Engineer: What is the target here, and what does the starting binder look like?

Analyst: The target is a Mut7-C RNAse domain-containing protein from Candidatus Rokubacteria bacterium, and the sequence we have may be only one domain of it. The binder is a minibinder of 63 residues. Both sequences follow.

Target sequence: MRRRAAVPKPPTPRLAPLSERIGVLLRRAQPFAYCDACLADYFVAPLSAAQRAARLVGATDGFSRKLRRCRTCHELTDVTWRVRPVSSFLSWGSRGA

Starting binder sequence: QSERERIKKEIRKIIMHVEFPIFFINDIIENMGVSEEIKETLREIKSEKKRIVSNLNKILELL

Predicted complex (target, then binder):
């Protein structure tokens, strides 16, 4: 059994998965949407890696991925963004009454 | 023209690289329990970065 302790969370290491780093960025940049190419450029990652990572993030609750204009390059392409902090809130709210 | 579009693309990248730090600075100010002196300095840095973004957008309008 793990004891609870008041220990500050260590900083994310520079080898953190790209999908985790994209998720953190998009949460802080909400509601702005970015394409894979611009994310790849920002994180200095291959386009294919950024595309795979962004698809994973877009499949996560609270994120969306659709064909829209990228905030950076303005291209109409697949973009990913943070929609809201808690995606299933409405279903739980109705039961909580 | 092709050269104008290339310049716009590069300026938009610069804007992205300035805007993202602003988002992280907001998170530090709001959520990380830093001293008021540190918050004040971070707000000054944020203000400077916002002015840079404004000027870069003015350049985009001139292109």
């Amino acid at each position: 059994m793990r004891r609870r302790a008041a220990v500050p969370k260590p900083p994310t290491p520079r080898l953190a998965p790209l999908s985790e780093r994209i998720g953190v960025l998009l949460r802080r940049a909400q509601p702005f949407a970015y394409c894979d190419a611009c994310l790849a450029d920002y994180f200095v990652a291959p386009l294919s890696a950024a595309q795979r990572a962004a698809r994973l993030v877009g499949a996560t609750d609270g994120f969306s991925r659709k064909l829209r204009r990228c905030r950076t390059c303005h291209e109409l392409t697949d973009v990913t963004w943070r929609v809201r902090p808690v995606s299933s809130f409405l279903s739980w709210g109705s039961r909580g009454a | 023209q092709s050269e104008r579009e290339r310049i716009k693309k590069e300026i938009r990248k610069i804007i992205m690289h300035v805007e993202f730090p602003i988002f992280f600075i907001n998170d530090i100010i709001e959520n990380m329990g830093v001293s008021e002196e540190i918050k004040e300095t971070l707000r000054e840095i944020k203000s400077e970065k916002k002015r840079i973004v404004s000027n870069l957008n003015k350049i985009l309008e001139l292109l």

Engineer: Where does the binder sit, and how far can I trust what you tell me about it?

Analyst: No laboratory test stands behind any of this: the structures and every effect on binding come from a structure prediction model. In the modelled complex, the binder's first helix does the touching. The target offers a greasy area built from L25, A29, F32, Y34, C38 and Y42, with charged residues around it: R28, D41 and R71. T72, C73 and H74 form one edge.

On the binder, F20, F23 and F24 lie against the greasy part. F20 meets L25, Y34 and Y42; F23 meets R28, A29 and F32; F24 meets L25 and R28. M16 reaches C38, Y42 and T72, and H17 also touches Y42. Among the charged residues, E19 forms a salt bridge with R71, D27 forms one with R28, and K13 lies against D41. R12 covers T72 and H74. I call the best design so far the reference, and each mutation is judged against it.

Engineer: Start near the front of that helix. Is binding to the target enhanced by the R12F variant?

Analyst: No, it is predicted to be diminished, by a plain margin. R12 lies over the target's T72 and H74. F12 still covers both and also touches C73, so contact isn't what is missing. The likelier cost is the arginine's positive charge and its long, flexible chain, which a greasy ring can't replace. The reference keeps R12.

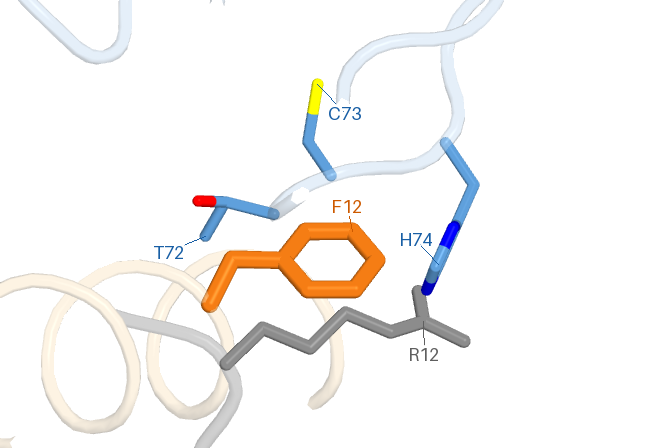
Close-up of R12F, with the old side chain in gray, the new one in orange and the target's T72, C73 and H74 in blue. In every panel, a dashed line is a polar contact in that particular model; a bond that most other predictions lack is treated as absent in the text.

Engineer: Now the middle of the helix. Is F23L an upgrade?

Analyst: No, a downgrade, and a large one by prediction. F23 sits against the target's R28, A29 and F32. With leucine there, the model no longer settles on a trustworthy placement for the binder, so there are no new contacts to read. Leucine is greasy too, but smaller and without a ring, which suggests that greasiness alone isn't enough here. F23 stays.

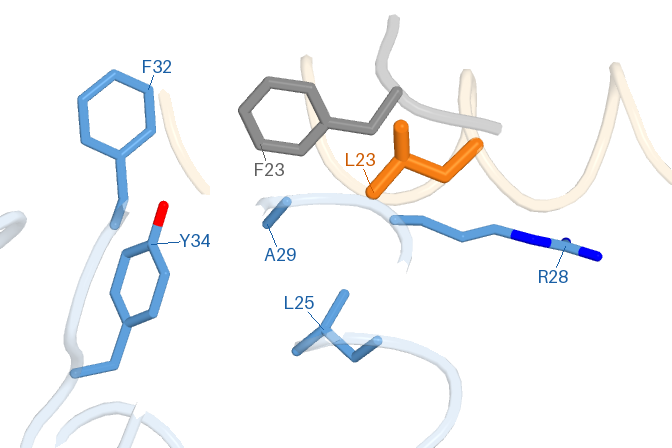
Close-up of F23L, with the target's L25, R28, A29, F32 and Y34 drawn.

Engineer: Then something with a ring. Should I prioritize F23H when choosing which binders to make?

Analyst: No, deprioritize it; predicted binding falls by a large amount. Again the predicted complex loses its definition, and the contacts F23 makes with R28, A29 and F32 can't be relied on any more. Histidine has a ring, but a smaller and more polar one, probably a poor match for the greasy surface of A29 and F32. The reference is unchanged.

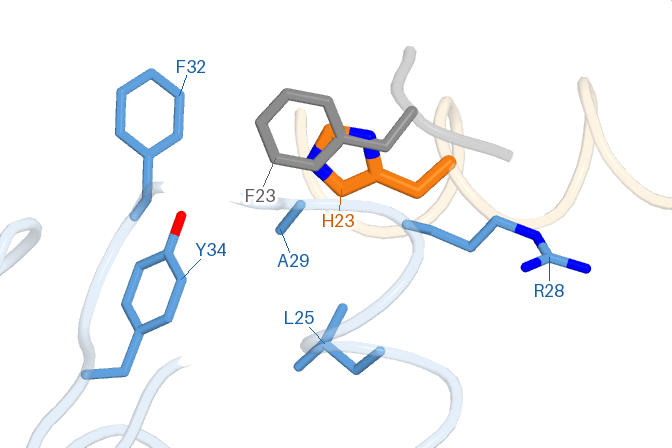
Close-up of F23H, with the target's L25, R28, A29, F32 and Y34 drawn.

Engineer: And a larger aromatic? Is binding to the target enhanced by the F23W variant?

Analyst: No, the model expects it to be strongly diminished. Tryptophan is both greasy and aromatic, yet the binder has no dependable pose with it. The simplest inference is size: the space beside R28, A29 and F32 may not take the bulkier double ring. F23 remains in the reference.

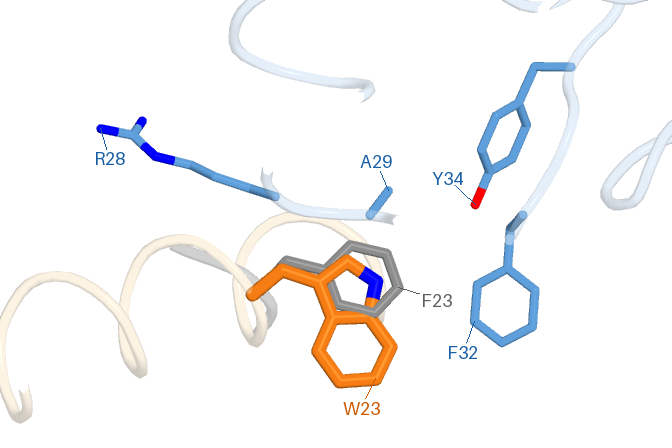
Close-up of F23W, with the variant laid onto the earlier design's pose and the target's R28, A29, F32 and Y34 drawn.

Engineer: Let's turn to a charged position. Is E19A an upgrade?

Analyst: No, it is a downgrade, again a large one in the predictions. E19 pairs its negative charge with the positive charge of the target's R71. Alanine has no charge to offer, and the modelled complex becomes uncertain without that salt bridge. Losing the charge pair is the natural explanation. E19 is kept.

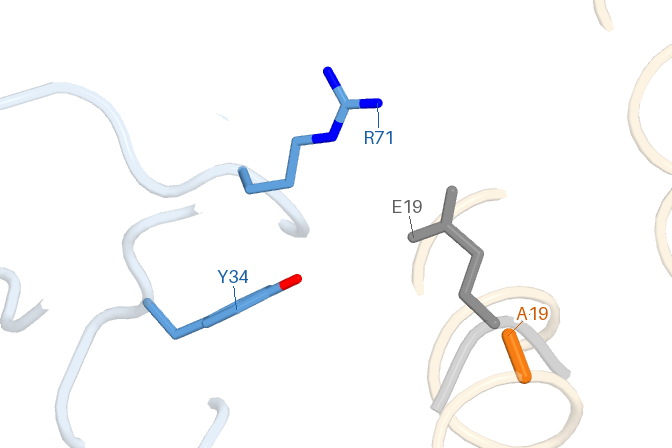
Close-up of E19A, with the target's Y34 and R71 drawn.

Engineer: Back to position 12, this time with a polar ring. Should I prioritize R12H when choosing which binders to make?

Analyst: No, deprioritize it; computed binding falls, though not drastically. On paper H12 looks busy. It still covers T72 and H74, and it gains hydrogen bonds to H74 and to the backbone of T72. Elsewhere, the binder's K9 picks up a salt bridge with the target's E75, while K13 loses its contact with D41. The gains don't make up for the change, and the contacts don't fully say why. As with phenylalanine, what goes missing is arginine's long, fully charged side chain. R12 stays.

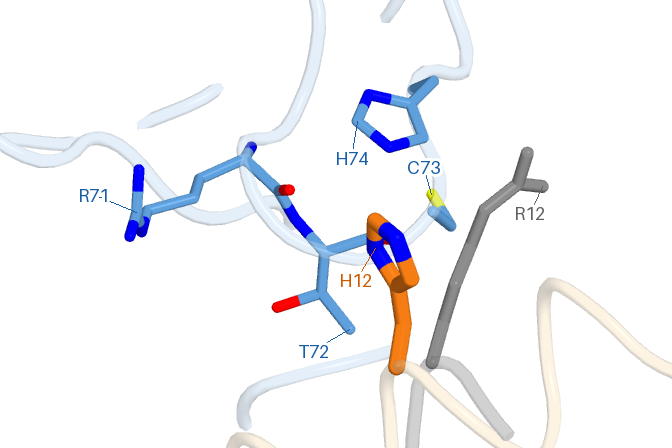
Close-up of R12H, with the target's R71, T72, C73 and H74 drawn.

Engineer: One turn further along the helix, is binding to the target enhanced by the M16Y variant?

Analyst: No, it is predicted to be greatly diminished. M16 is a slim, flexible, greasy side chain touching C38, Y42 and T72 on the target. Tyrosine puts a bulky, rigid ring with a polar end in the same place, and the model can't dock the result with any certainty. Poor fit is a reasonable inference. M16 stays in the reference.

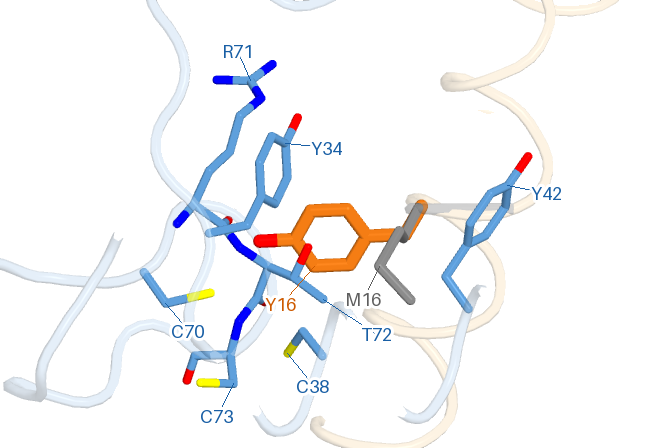
Close-up of M16Y, with the variant laid onto the earlier design's pose and the target's Y34, C38, Y42, C70, R71, T72 and C73 drawn.

Engineer: F20 is another of the phenylalanines. Is F20I an upgrade?

Analyst: Yes, an upgrade, and a large one by prediction. I20 touches the same three target residues as F20 did: L25, Y34 and Y42. What changes is nearby, where the binder's M16 now also reaches Y34. A smaller greasy side chain may let its neighbor settle in more closely, while still suiting the greasy surface. The reference now carries F20I, and everything after this is compared with it.

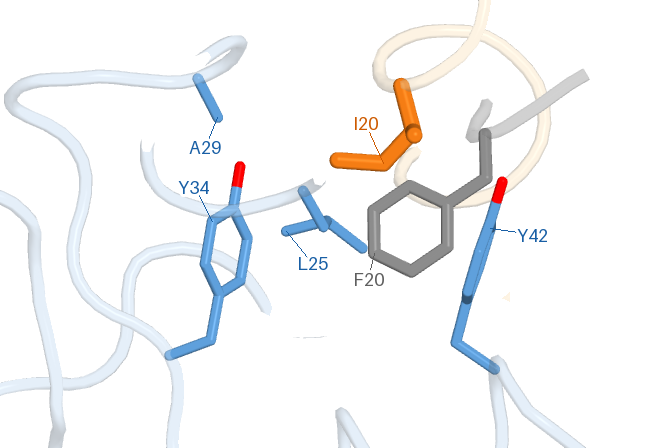
Close-up of F20I, with the target's L25, A29, Y34 and Y42 drawn.

Engineer: Next, a position on the second helix. Should I prioritize T41I when choosing which binders to make?

Analyst: No particular reason; predicted binding is about the same. Neither T41 nor I41 has a steady contact with the target, so a neutral result is unsurprising. The mutation isn't carried forward.

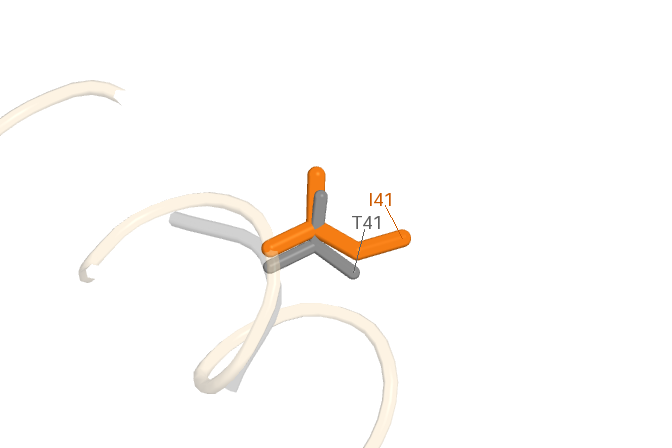
Close-up of T41I, where no target residue is close enough to be drawn.

Engineer: At the far end of the contact surface, is binding to the target enhanced by the D27V variant?

Analyst: No, the model has it diminished, by a plain margin. D27 touches R28 and forms a salt bridge with it. V27 still touches R28 but, being uncharged, can't pair with it. The salt bridge between the binder's K13 and the target's D41 also drops out of the prediction. Giving up a negative charge beside an arginine is the likeliest cost. D27 stays.

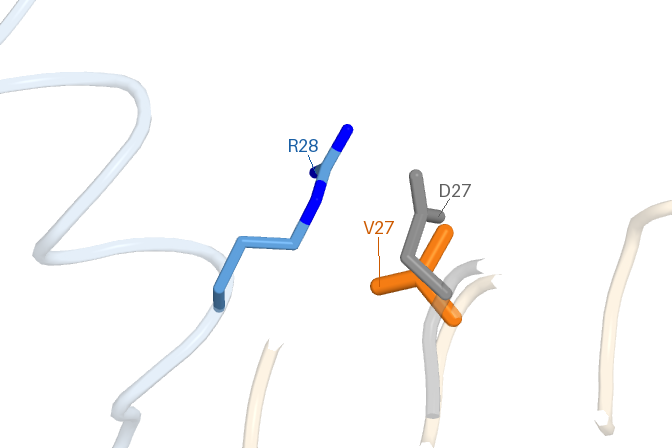
Close-up of D27V, with the target's R28 drawn.

Engineer: H17 touches a tyrosine. Is H17Y an upgrade?

Analyst: No, a downgrade in the predictions, of moderate size. It's a puzzling one: Y17 keeps the contact with the target's Y42 and adds a hydrogen bond to the backbone of D41, so the contact list looks richer than before. Nothing in it explains the loss. The lesson is that an extra hydrogen bond doesn't guarantee a better predicted binder. H17 remains.

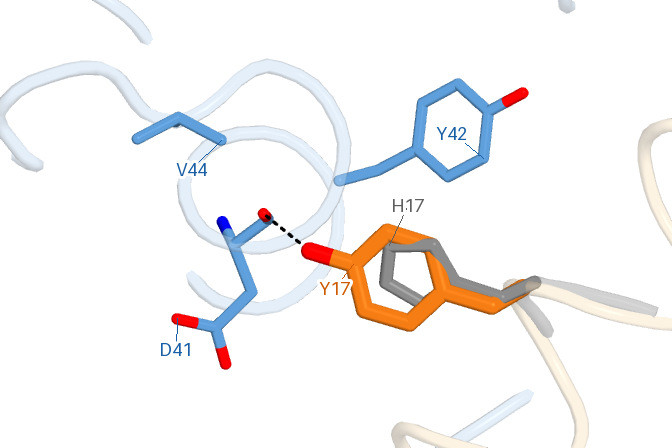
Close-up of H17Y, with the target's D41, Y42 and V44 drawn.

Engineer: Position 20 has already changed once. Should I prioritize I20H when choosing which binders to make?

Analyst: No, deprioritize it; expected binding falls sharply. I20 rests against L25, Y34 and Y42, and with histidine the model loses confidence in how the two proteins meet. Histidine is polar, and a polar side chain is probably unwelcome against that greasy surface. I20 stays in the reference.

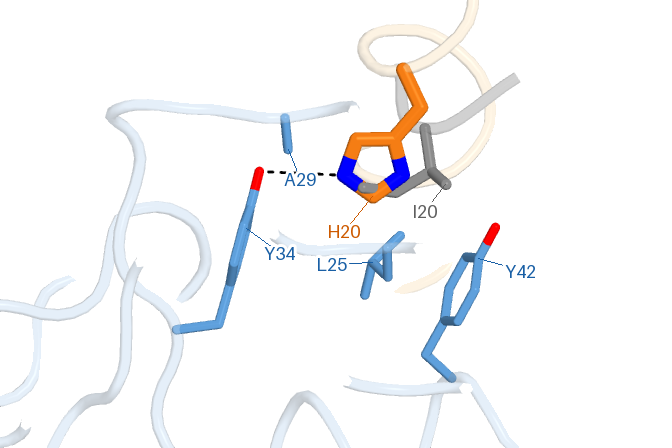
Close-up of I20H, with the target's L25, A29, Y34 and Y42 drawn.

Engineer: E19 again, but keeping the negative charge. Is binding to the target enhanced by the E19D variant?

Analyst: No, it is strongly diminished in the model. Aspartate carries the same charge as glutamate on a shorter side chain, yet the predicted pose falls apart much as it does with alanine. The inference is that reach matters as well as charge: D19 may be too short to hold R71 as E19 does. E19 is retained.

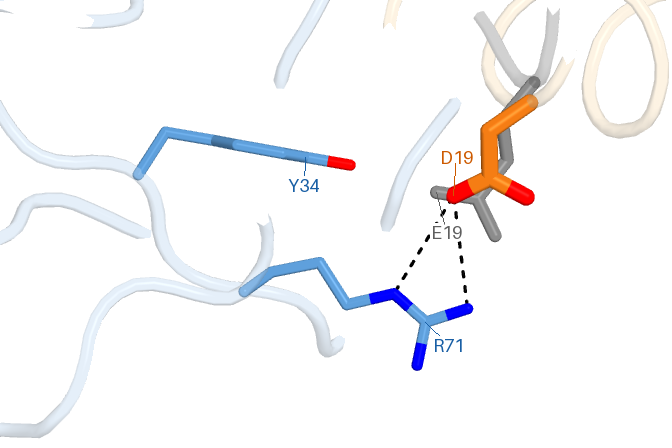
Close-up of E19D, with the target's Y34 and R71 drawn.

Engineer: Tyrosine is the closest relative of phenylalanine. Is F23Y an upgrade?

Analyst: No, a downgrade by prediction, though a milder one than leucine, histidine or tryptophan at this position. Y23 keeps the contacts with R28, A29 and F32, and the binder still docks clearly. The one chemical difference is an added hydroxyl group, which is polar and may sit poorly in largely greasy surroundings. F23 stays.

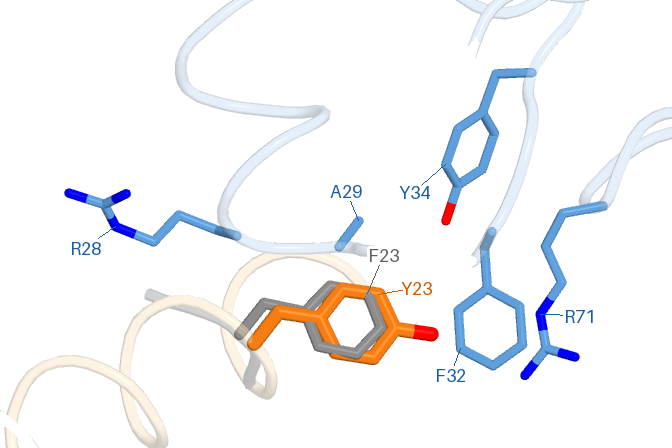
Close-up of F23Y, with the target's R28, A29, F32, Y34 and R71 drawn.

Engineer: Back to the second helix. Should I prioritize V53I when choosing which binders to make?

Analyst: Yes, prioritize it; predicted binding rises by a plain margin. The contacts don't explain why, since neither V53 nor I53 steadily touches the target. Isoleucine is slightly larger and just as greasy, so an effect within the binder itself is possible, but that is a guess. The reference now carries F20I/V53I.

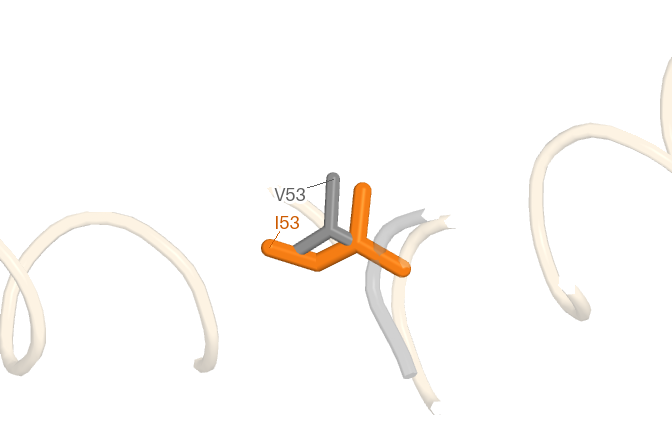
Close-up of V53I, where no target residue is close enough to be drawn.

Engineer: And M16 with a smaller greasy residue: is binding to the target enhanced by the M16V variant?

Analyst: No, the prediction is that it is greatly diminished. In the current reference M16 touches Y34, C38, Y42 and T72. Valine is greasy but much shorter, so it probably can't cover that spread, and the model finds no pose it can stand behind. M16 stays.

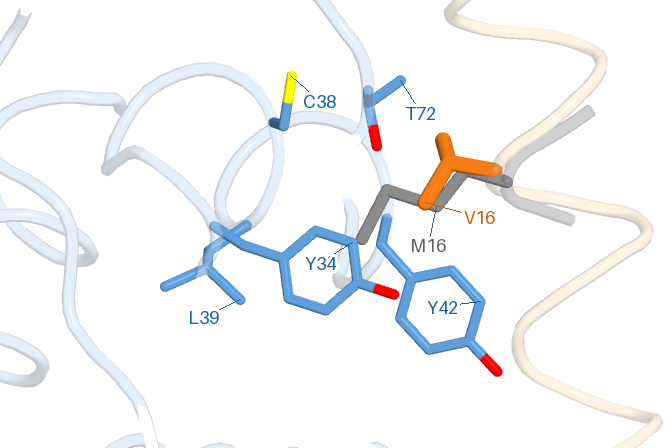
Close-up of M16V, with the target's Y34, C38, L39, Y42 and T72 drawn.

Engineer: Which design comes out on top?

Analyst: F20I/V53I, which is predicted to bind far better than the starting design, with a confidently modelled interface.

Final binder sequence: QSERERIKKEIRKIIMHVEIPIFFINDIIENMGVSEEIKETLREIKSEKKRIISNLNKILELL

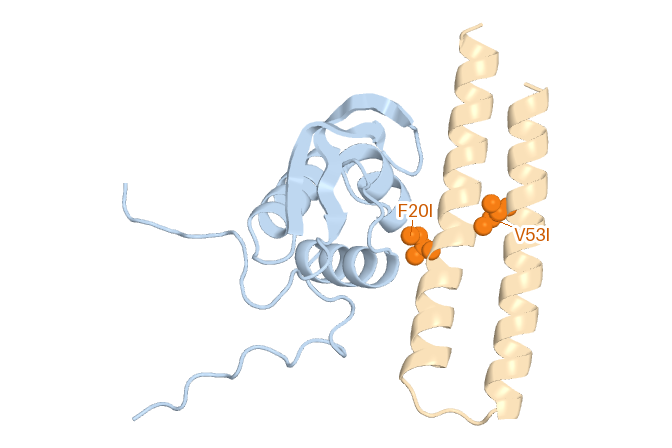
The whole final complex, with the target in pale blue, the binder in pale orange and the side chains that differ from the start as orange spheres.

Engineer: So what does this target want from a binder?

Analyst: The predictions favor one helix that places greasy side chains in the middle and charged ones around them.

Position 23 is the strictest of the greasy spots. It wants phenylalanine, against R28, A29 and F32; tyrosine costs something, while leucine, histidine and tryptophan cost far more. Position 20 favors isoleucine over phenylalanine, and histidine should be avoided. Position 16 wants methionine's long, slim chain, not a bulky tyrosine or a short valine. F24 also lies on the greasy surface, against V24, L25 and R28, but no replacement was tried there.

For charge, keep glutamate at 19 to meet R71, since neither alanine nor the shorter aspartate will do. Keep aspartate at 27 to pair with R28, in preference to valine. Arginine at 12 is favored over phenylalanine and histidine, and histidine at 17 over tyrosine, though the contacts give no clear reason for the latter. K13 pairs with D41 in the final model, but it was never varied.

Away from the interface, T41I makes no real difference, while V53I helps for reasons the contacts don't show. Above all, don't judge a mutation by counting its contacts: R12F, R12H and H17Y each gain some, and each is still predicted to bind worse.